# Fitting a nanobody to acidic loops and exposed hydrophobic side chains

Carboxylates are costly to strip of water unless a partner replaces their hydrogen bonds, while hydrophobic side chains favor burial. This site offered both, close together, on a phosphoribosylformylglycinamidine synthase N-terminal domain-containing protein from therian mammals. All structures and binding effects here were computed, not measured.

Target: MSPVLHFYVCPSGHEGAASGHTLRKLQGKLPELQGVETELCYNVNWTAEALPSAEETKKLMWLFACPLLLDDVARESWLLPGSHDLLLEVGPRLNFSTPTSTNIVSVCHAAGLGSVDRVETTRRYRLSVWL

Starting nanobody: DVQLVESGGGVVQPGGSLRLSCVASGYTDSPTRMGWYRQAPGKEREKVAHIKKSGSTSYADSAKGRFTISRDESKNTVYLQMNSLRPEDTAAYYCRASIYLEEGSYWGQGTLVTVSS

Predicted structure:
Amino acid sequence: MSPVLHFYVCPSGHEGAASGHTLRKLQGKLPELQGVETELCYNVNWTAEALPSAEETKKLMWLFACPLLLDDVARESWLLPGSHDLLLEVGPRLNFSTPTSTNIVSVCHAAGLGSVDRVETTRRYRLSVWL
Amino acid sequence: DVQLVESGGGVVQPGGSLRLSCVASGYTDSPTRMGWYRQAPGKEREKVAHIKKSGSTSYADSAKGRFTISRDESKNTVYLQMNSLRPEDTAAYYCRASIYLEEGSYWGQGTLVTVSS
Repeated sequence: MSPVLHFYVCPSGHEGAASGHTLRKLQGKLPELQGVETELCYNVNWTAEALPSAEETKKLMWLFACPLLLDDVARESWLLPGSHDLLLEVGPRLNFSTPTSTNIVSVCHAAGLGSVDRVETTRRYRLSVWL
Repeated sequence: DVQLVESGGGVVQPGGSLRLSCVASGYTDSPTRMGWYRQAPGKEREKVAHIKKSGSTSYADSAKGRFTISRDESKNTVYLQMNSLRPEDTAAYYCRASIYLEEGSYWGQGTLVTVSS
């Protein structure tokens, strides 16, 4: 069974300000919603038995983040739901190869990351409901 | 070994202020993200704030406008300035840090904040 690697991209300051717009949009469907926080996750199917080396990991992090903002990528989610929060993850169908996945895999191979089999992008939401 | 040591907790009256500090040591690369979480009695741990190496910050809704996270990069120290404290802010406050390229996070042992009249 090939491991799946997770790379979590946290919105930077300007992107974080857009959370207010997202919150108001979602409140139309869920009025009790008090807050929303989001992150992007790159889910990488890795075919080698050994986990990626430090250099391979650095390449993946560089590819998944703007080169100027490498500290926006983390190996663990920073969305930690509390007692009244919901964690929701949305992405494409798992049995479907997307053009985005195919393109990212091709870029990874060109960068010498031959063990990358598939890259799926998901968006994760922490939804805060009224206390 | 990476160690996170919190300090600055204590007892304060409603409306008061406290400044928490967290010092990181024992790392091979400086932390890329540092933040504060809290856990009140009978509740799950929740995020309070985090700060990235770039200086970008994020706050839980309960902390916005009252709490300020800041970082002294030269000392790998993160601060949480807590103003206008309320009894519901009573909790153990934990420091969290991520190291570049490492999966997982490091946590401190916590510092207790009690807000009572």

Numbering runs sequentially along each chain, without antibody conventions. Substitutions were always in the binder, and each round was built on and compared with the reference, the best design so far.

## Round 1: S54->K, Y100->F

In CDR2, S54 hydrogen-bonded to target D71; in CDR3, Y100 lay against target M61. The pair was predicted to be favorable for binding and became the reference. K54 kept the backbone bond to target D71, and F100 packed on target K58 and M61. Dropping the hydroxyl may have suited that helical surface, though neither change was isolated.

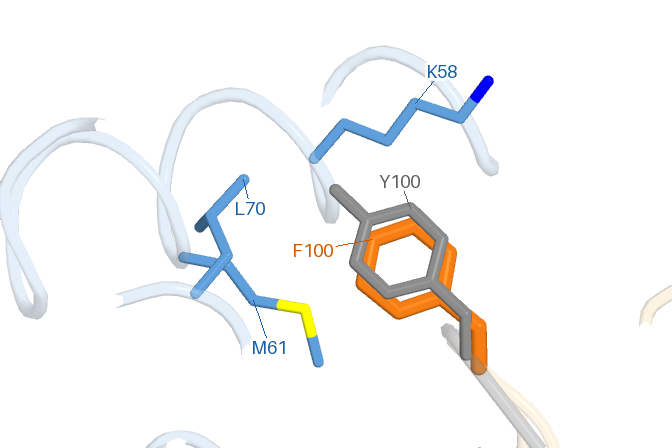
Y100->F beside target K58, M61 and L70, with the old side chain gray, the new one orange and target residues blue. The close-ups each come from a single predicted structure, whose polar contacts are dashed; the text goes by what most predictions agree on, which may be fewer bonds.

## Round 2: T32->S, E103->T

T32 in CDR1 grazed target D71, and E103 in CDR3 grazed target R75. I'd call this pair a predicted loser, and it was dropped. S32 and binder R33 engaged the target's D72 side chain and T103 packed on target R75, while binder K52 lost contact with target S12 and D71. That trade offered no clear explanation.

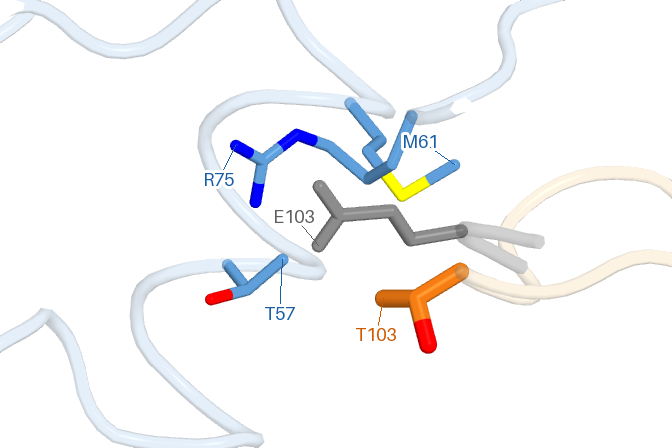
E103->T near target T57, M61 and R75, with the old binder laid onto the new pose.

## Round 3: K54->H, S56->R

K54 held target D71, while S56 brushed target S12 and G13. The computed effect on binding was unfavorable, so the reference stood. H54 had no steady contact, binder K53 lost its backbone bond to target D71, and R56 only skimmed the surface, apparently offering little in return.

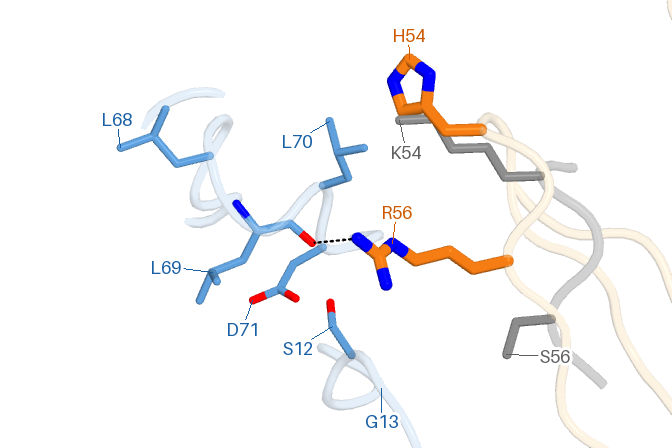
K54->H and S56->R near target S12, G13 and L68 through D71.

## Round 4: G104->P, S105->K

G104 barely reached target E76, to which S105 hydrogen-bonded through backbone and side chain. Predicted binding was severely impaired, and both were discarded. No reliable pose emerged; proline may have forbidden a CDR3 conformation that glycine allowed.

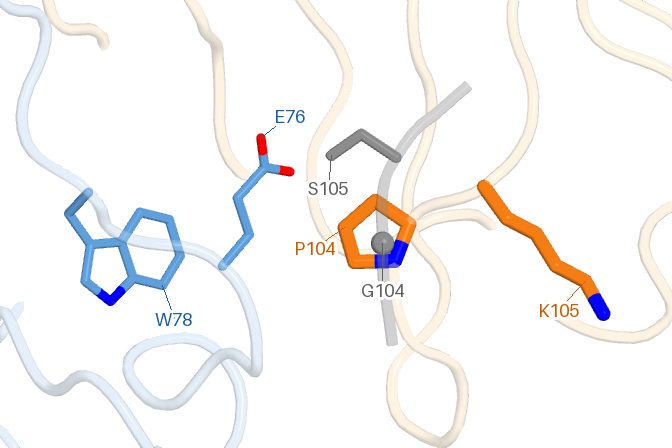
G104->P and S105->K near target E76 and W78.

## Round 5: R33->F, A97->P, E102->D, S105->T

R33 bonded to the target's D72 backbone and lay on its W78. A97 grazed target W78, E102 grazed target R75, and S105 bonded to target E76. The set was strongly unfavorable for predicted binding and was rejected. The complex became uncertain, perhaps because phenylalanine cannot donate arginine's hydrogen bonds or proline distorted CDR3.

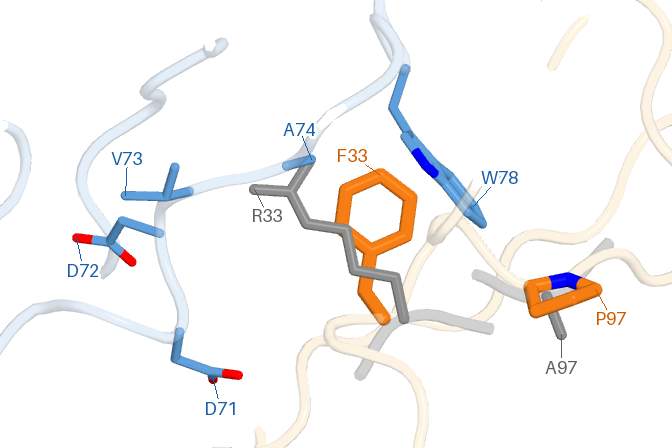
R33->F and A97->P laid onto the earlier pose, near target D71 through A74 and W78.

## Round 6: S56->Q, E102->Q

S56 only skirted target S12 and G13, as E102 did target R75. I'd call the pair a heavy loser in the prediction, and the reference stayed. No convincing pose formed, which such marginal contacts did not explain.

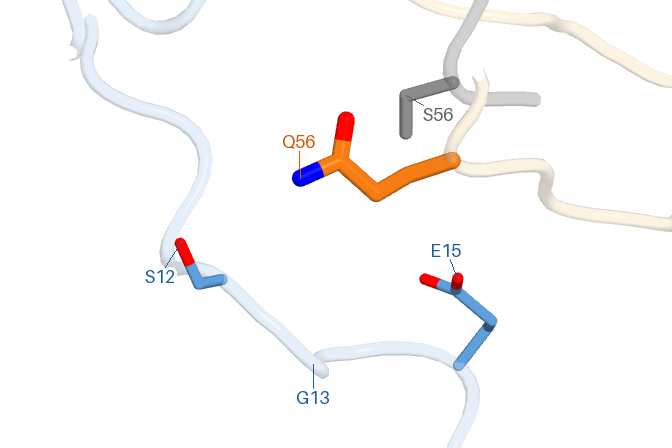
S56->Q near target S12, G13 and E15.

## Round 7: R33->S, R96->Y

Both arginines packed on target W78. R33 also bonded to the target's D72 backbone, while R96 salt-bridged its E76 and bonded to its S77 backbone. The modelled effect was strongly unfavorable, and neither was kept. Docking became unreliable, plausibly because two cations had left an acidic loop.

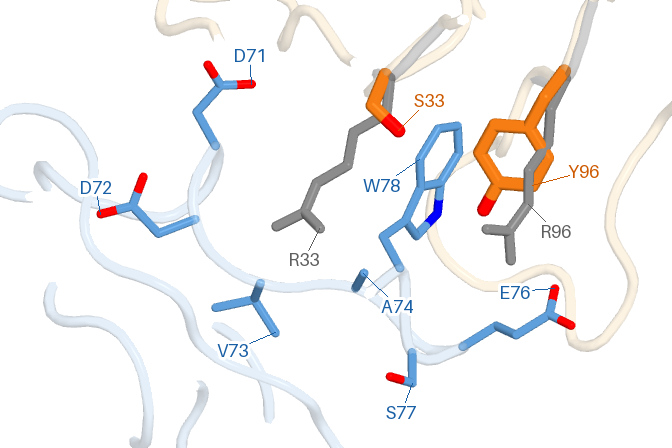
R33->S and R96->Y laid onto the earlier pose, near target D72, E76 and W78.

## Round 8: R33->D, S56->N, R96->L, G104->V

The same arginines gripped the target's W78 loop, while S56 brushed target S12 and G13, and G104 brushed target E76. Binding was predicted to be badly impaired, and the set was dropped. No pose was trustworthy; aspartate facing an acidic loop was one suspect among several.

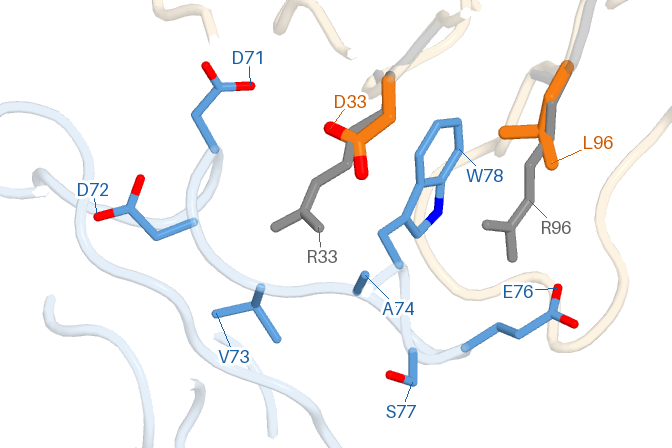
R33->D and R96->L laid onto the earlier pose, near target D71, D72, E76 and W78.

## Round 9: T32->S, K54->H

T32 lightly touched target D71, which K54 held through packing and a backbone bond. The pair was favorable for predicted binding and became the reference. H54 made no steady contact, but S32 hydrogen-bonded to target D72, binder R33 salt-bridged it, and binder Y37 bonded to the target's W78 backbone. Similar contacts had appeared in round 2, and each substitution had lost with another partner, so context evidently mattered.

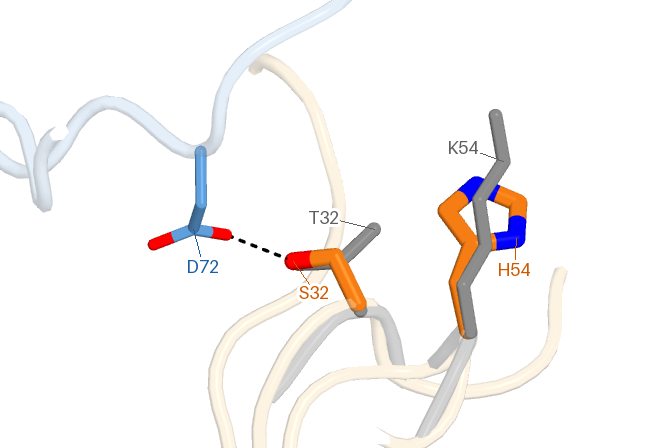
T32->S and K54->H with target D72, the old binder laid onto the new pose.

## Round 10: S98->I, S105->T

S98 grazed target D72 and W78; S105 no longer had a steady partner. I'd call this a major predicted loser, and it was not retained. The pose was unresolved, possibly because branched side chains crowded CDR3.

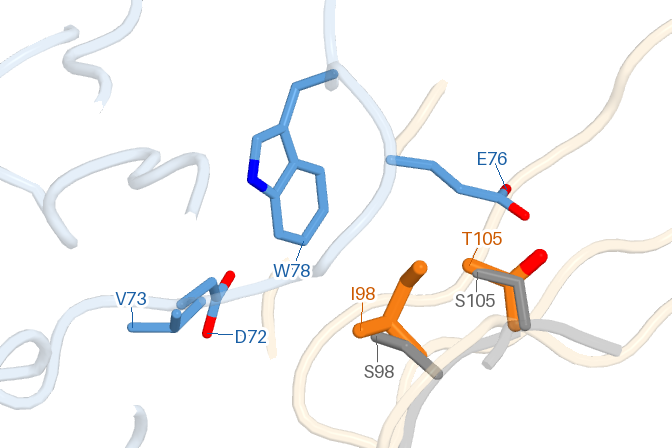
S98->I and S105->T near target D72, V73, E76 and W78.

## Round 11: K52->R, T57->A, S98->N, E103->T

K52 contacted target C10, binder T57 brushed target E15, and S98 grazed target D72 and W78. E103 packed on target T57 and salt-bridged target R75. The computed effect was favorable, and all four entered the reference. R52 bonded to the target's C10 and P11 backbone and salt-bridged its E15, probably helped by the broad guanidinium group. N98 packed on target W78, T103 kept the packing without the charge, and A57 had no steady contact. No single substitution could be credited.

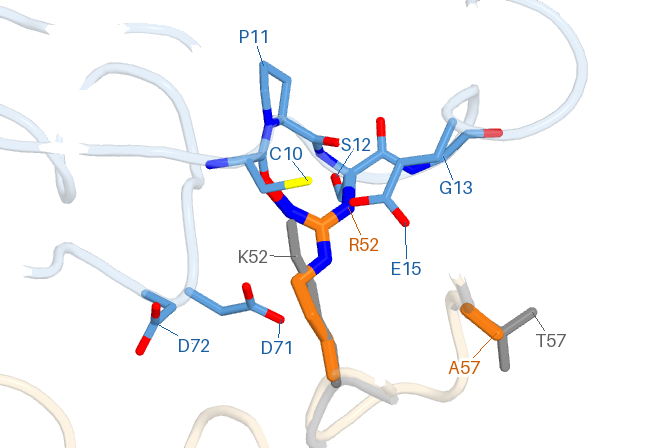
K52->R and T57->A near target C10 through G13, E15, D71 and D72.

## Round 12: S32->T, H54->L, L101->Y, E102->T

S32 bonded to target D72, and H54 lacked a steady partner. L101 packed on target M61 and W62, while E102 grazed that methionine. Modelled binding was greatly impaired, so the reference held. T32 kept the bond, L54 met target L70 and T102 stayed peripheral, but Y101 shifted to target K58, and binder E46 lost its salt bridge to target R126. Tyrosine may have fitted leucine's hydrophobic patch poorly.

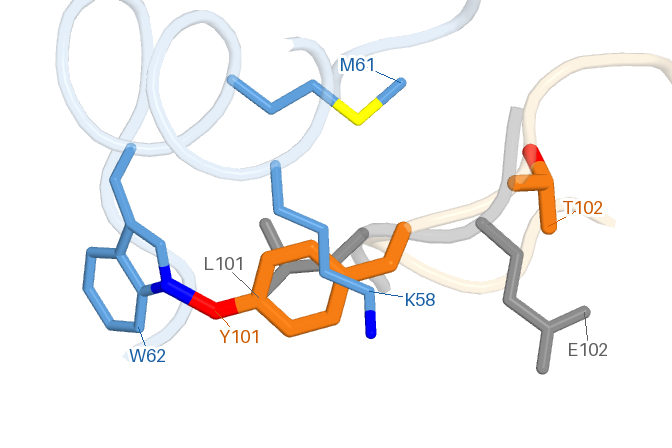
L101->Y and E102->T near target K58, M61 and W62.

## Round 13: S32->A, R33->L, G35->K, A57->T

S32 and R33 both held target D72, with R33 also against target C10 and W78. G35 skimmed that tryptophan, and A57 had no steady contact. The set was predicted to be very unfavorable and was discarded. No credible complex remained, perhaps because target D72 lost these partners or lysine crowded target W78.

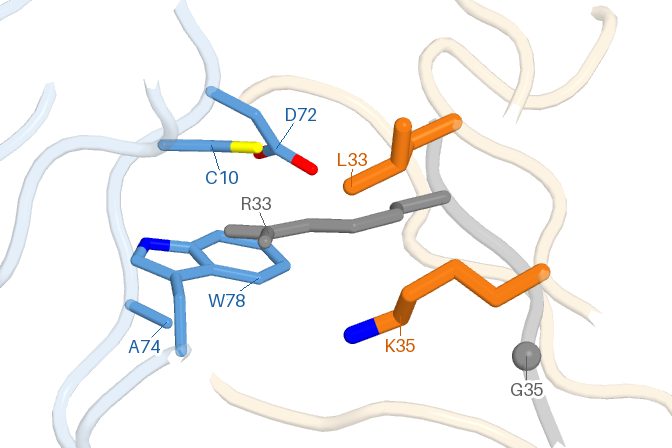
R33->L and G35->K near target C10, D72, A74 and W78.

## Round 14: S56->T, S58->T

S56 brushed target E15, and S58 hydrogen-bonded to target E37. I'd call the pair a big loser for predicted binding, leaving the reference unchanged. The pose became doubtful although both hydroxyls remained; the added methyl groups may have fitted badly.

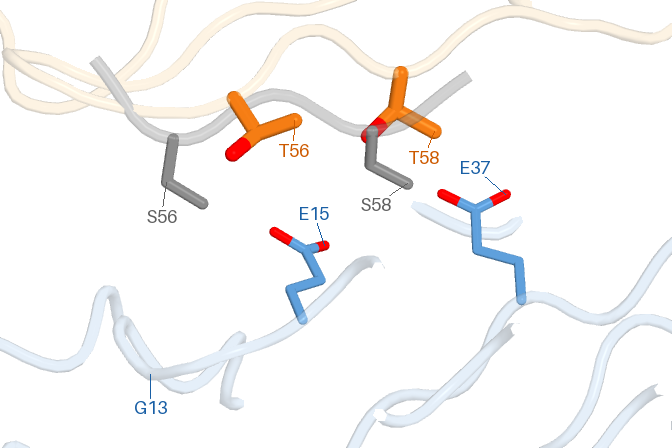
S56->T and S58->T near target G13, E15 and E37.

## Round 15: H54->N, T103->I

H54 had no steady partner, and T103 rested on target T57 and R75. The predicted effect was favorable, and this became the reference. N54 merely grazed target D71, while I103 packed on target A54 and T57. A more hydrophobic side chain plausibly suited that helix, and the pair won even though binder R96 lost its salt bridge to target E76.

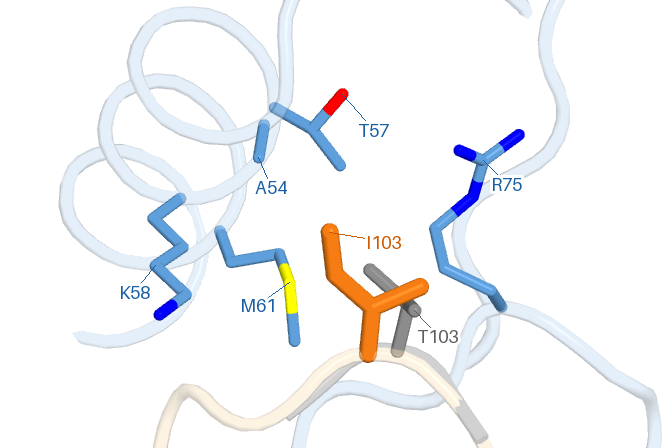
T103->I near target A54, T57, K58, M61 and R75.

## Round 16: M34->L, H50->N, S58->N, Y59->F

H50 packed on target W78, which M34 grazed; S58 bonded to target E37, which Y59 grazed. Computed binding was sharply impaired, and none was kept. No dependable pose formed, perhaps through losing the histidine ring or the serine's bond.

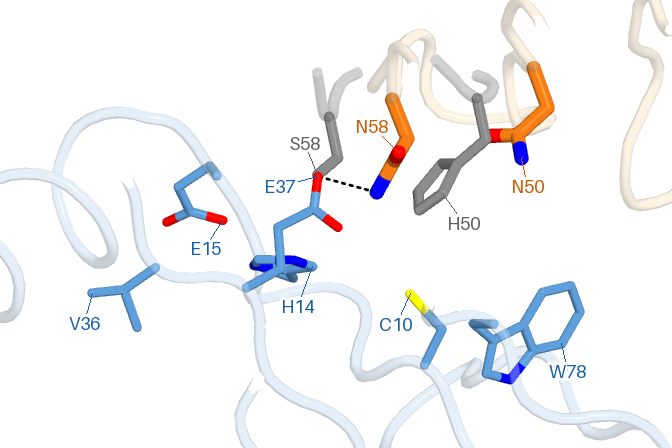
H50->N and S58->N near target C10, E15, E37 and W78.

## Round 17: S56->K, A57->P, S58->T, I103->S

S56 and A57 brushed target E15, S58 bonded to target E37, and I103 packed on target A54 and T57. The set was highly unfavorable for predicted binding and was rejected. K56 stayed marginal, P57 lost contact, and T58 and S103 only grazed the target. Binder N98 also released target D72. Lost hydrogen bonds and helix packing probably both contributed.

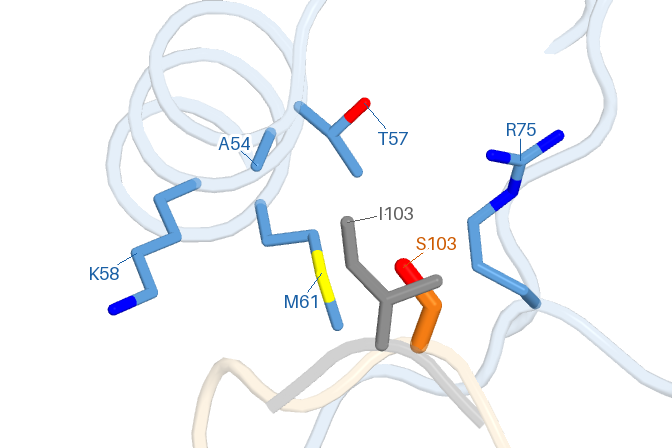
I103->S near target A54, T57, K58, M61 and R75.

## The best design and what the target favored

The round 15 design was best overall, predicted to bind far better than the start, with a confidently modelled interface. It carried T32->S, K52->R, S54->N, T57->A, S98->N, Y100->F and E103->I.

Final nanobody: DVQLVESGGGVVQPGGSLRLSCVASGYTDSPSRMGWYRQAPGKEREKVAHIRKNGSASYADSAKGRFTISRDESKNTVYLQMNSLRPEDTAAYYCRANIFLEIGSYWGQGTLVTVSS

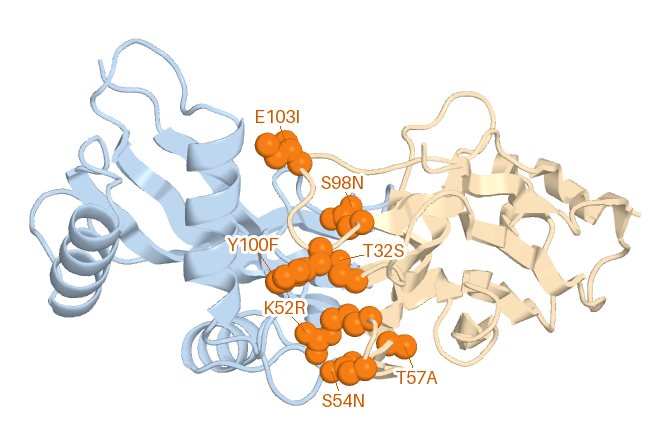
The final complex, target pale blue and binder pale orange, with side chains that differ from the start as orange spheres.

The predictions favored a binder that enclosed target W78, using R33, Y37, H50, R96 and N98, and supplied the acids with donors and cations: binder S32, R33 and N98 for target D72, R52 for target E15 and D71, and K47 and S58 for target E37. Framework E46 added a salt bridge to target R126.

The target's helix favored hydrophobic partners, with binder F100 on its A65, L101 on its M61 and W62, and I103 on its A54 and T57. Binder position 54 accepted several polar residues.

The predictions argued against replacing binder R33 or R96, enlarging S56 or S58, or altering G104 or S105. Every such variant lost, though always with other substitutions present, so these warnings remained inferences.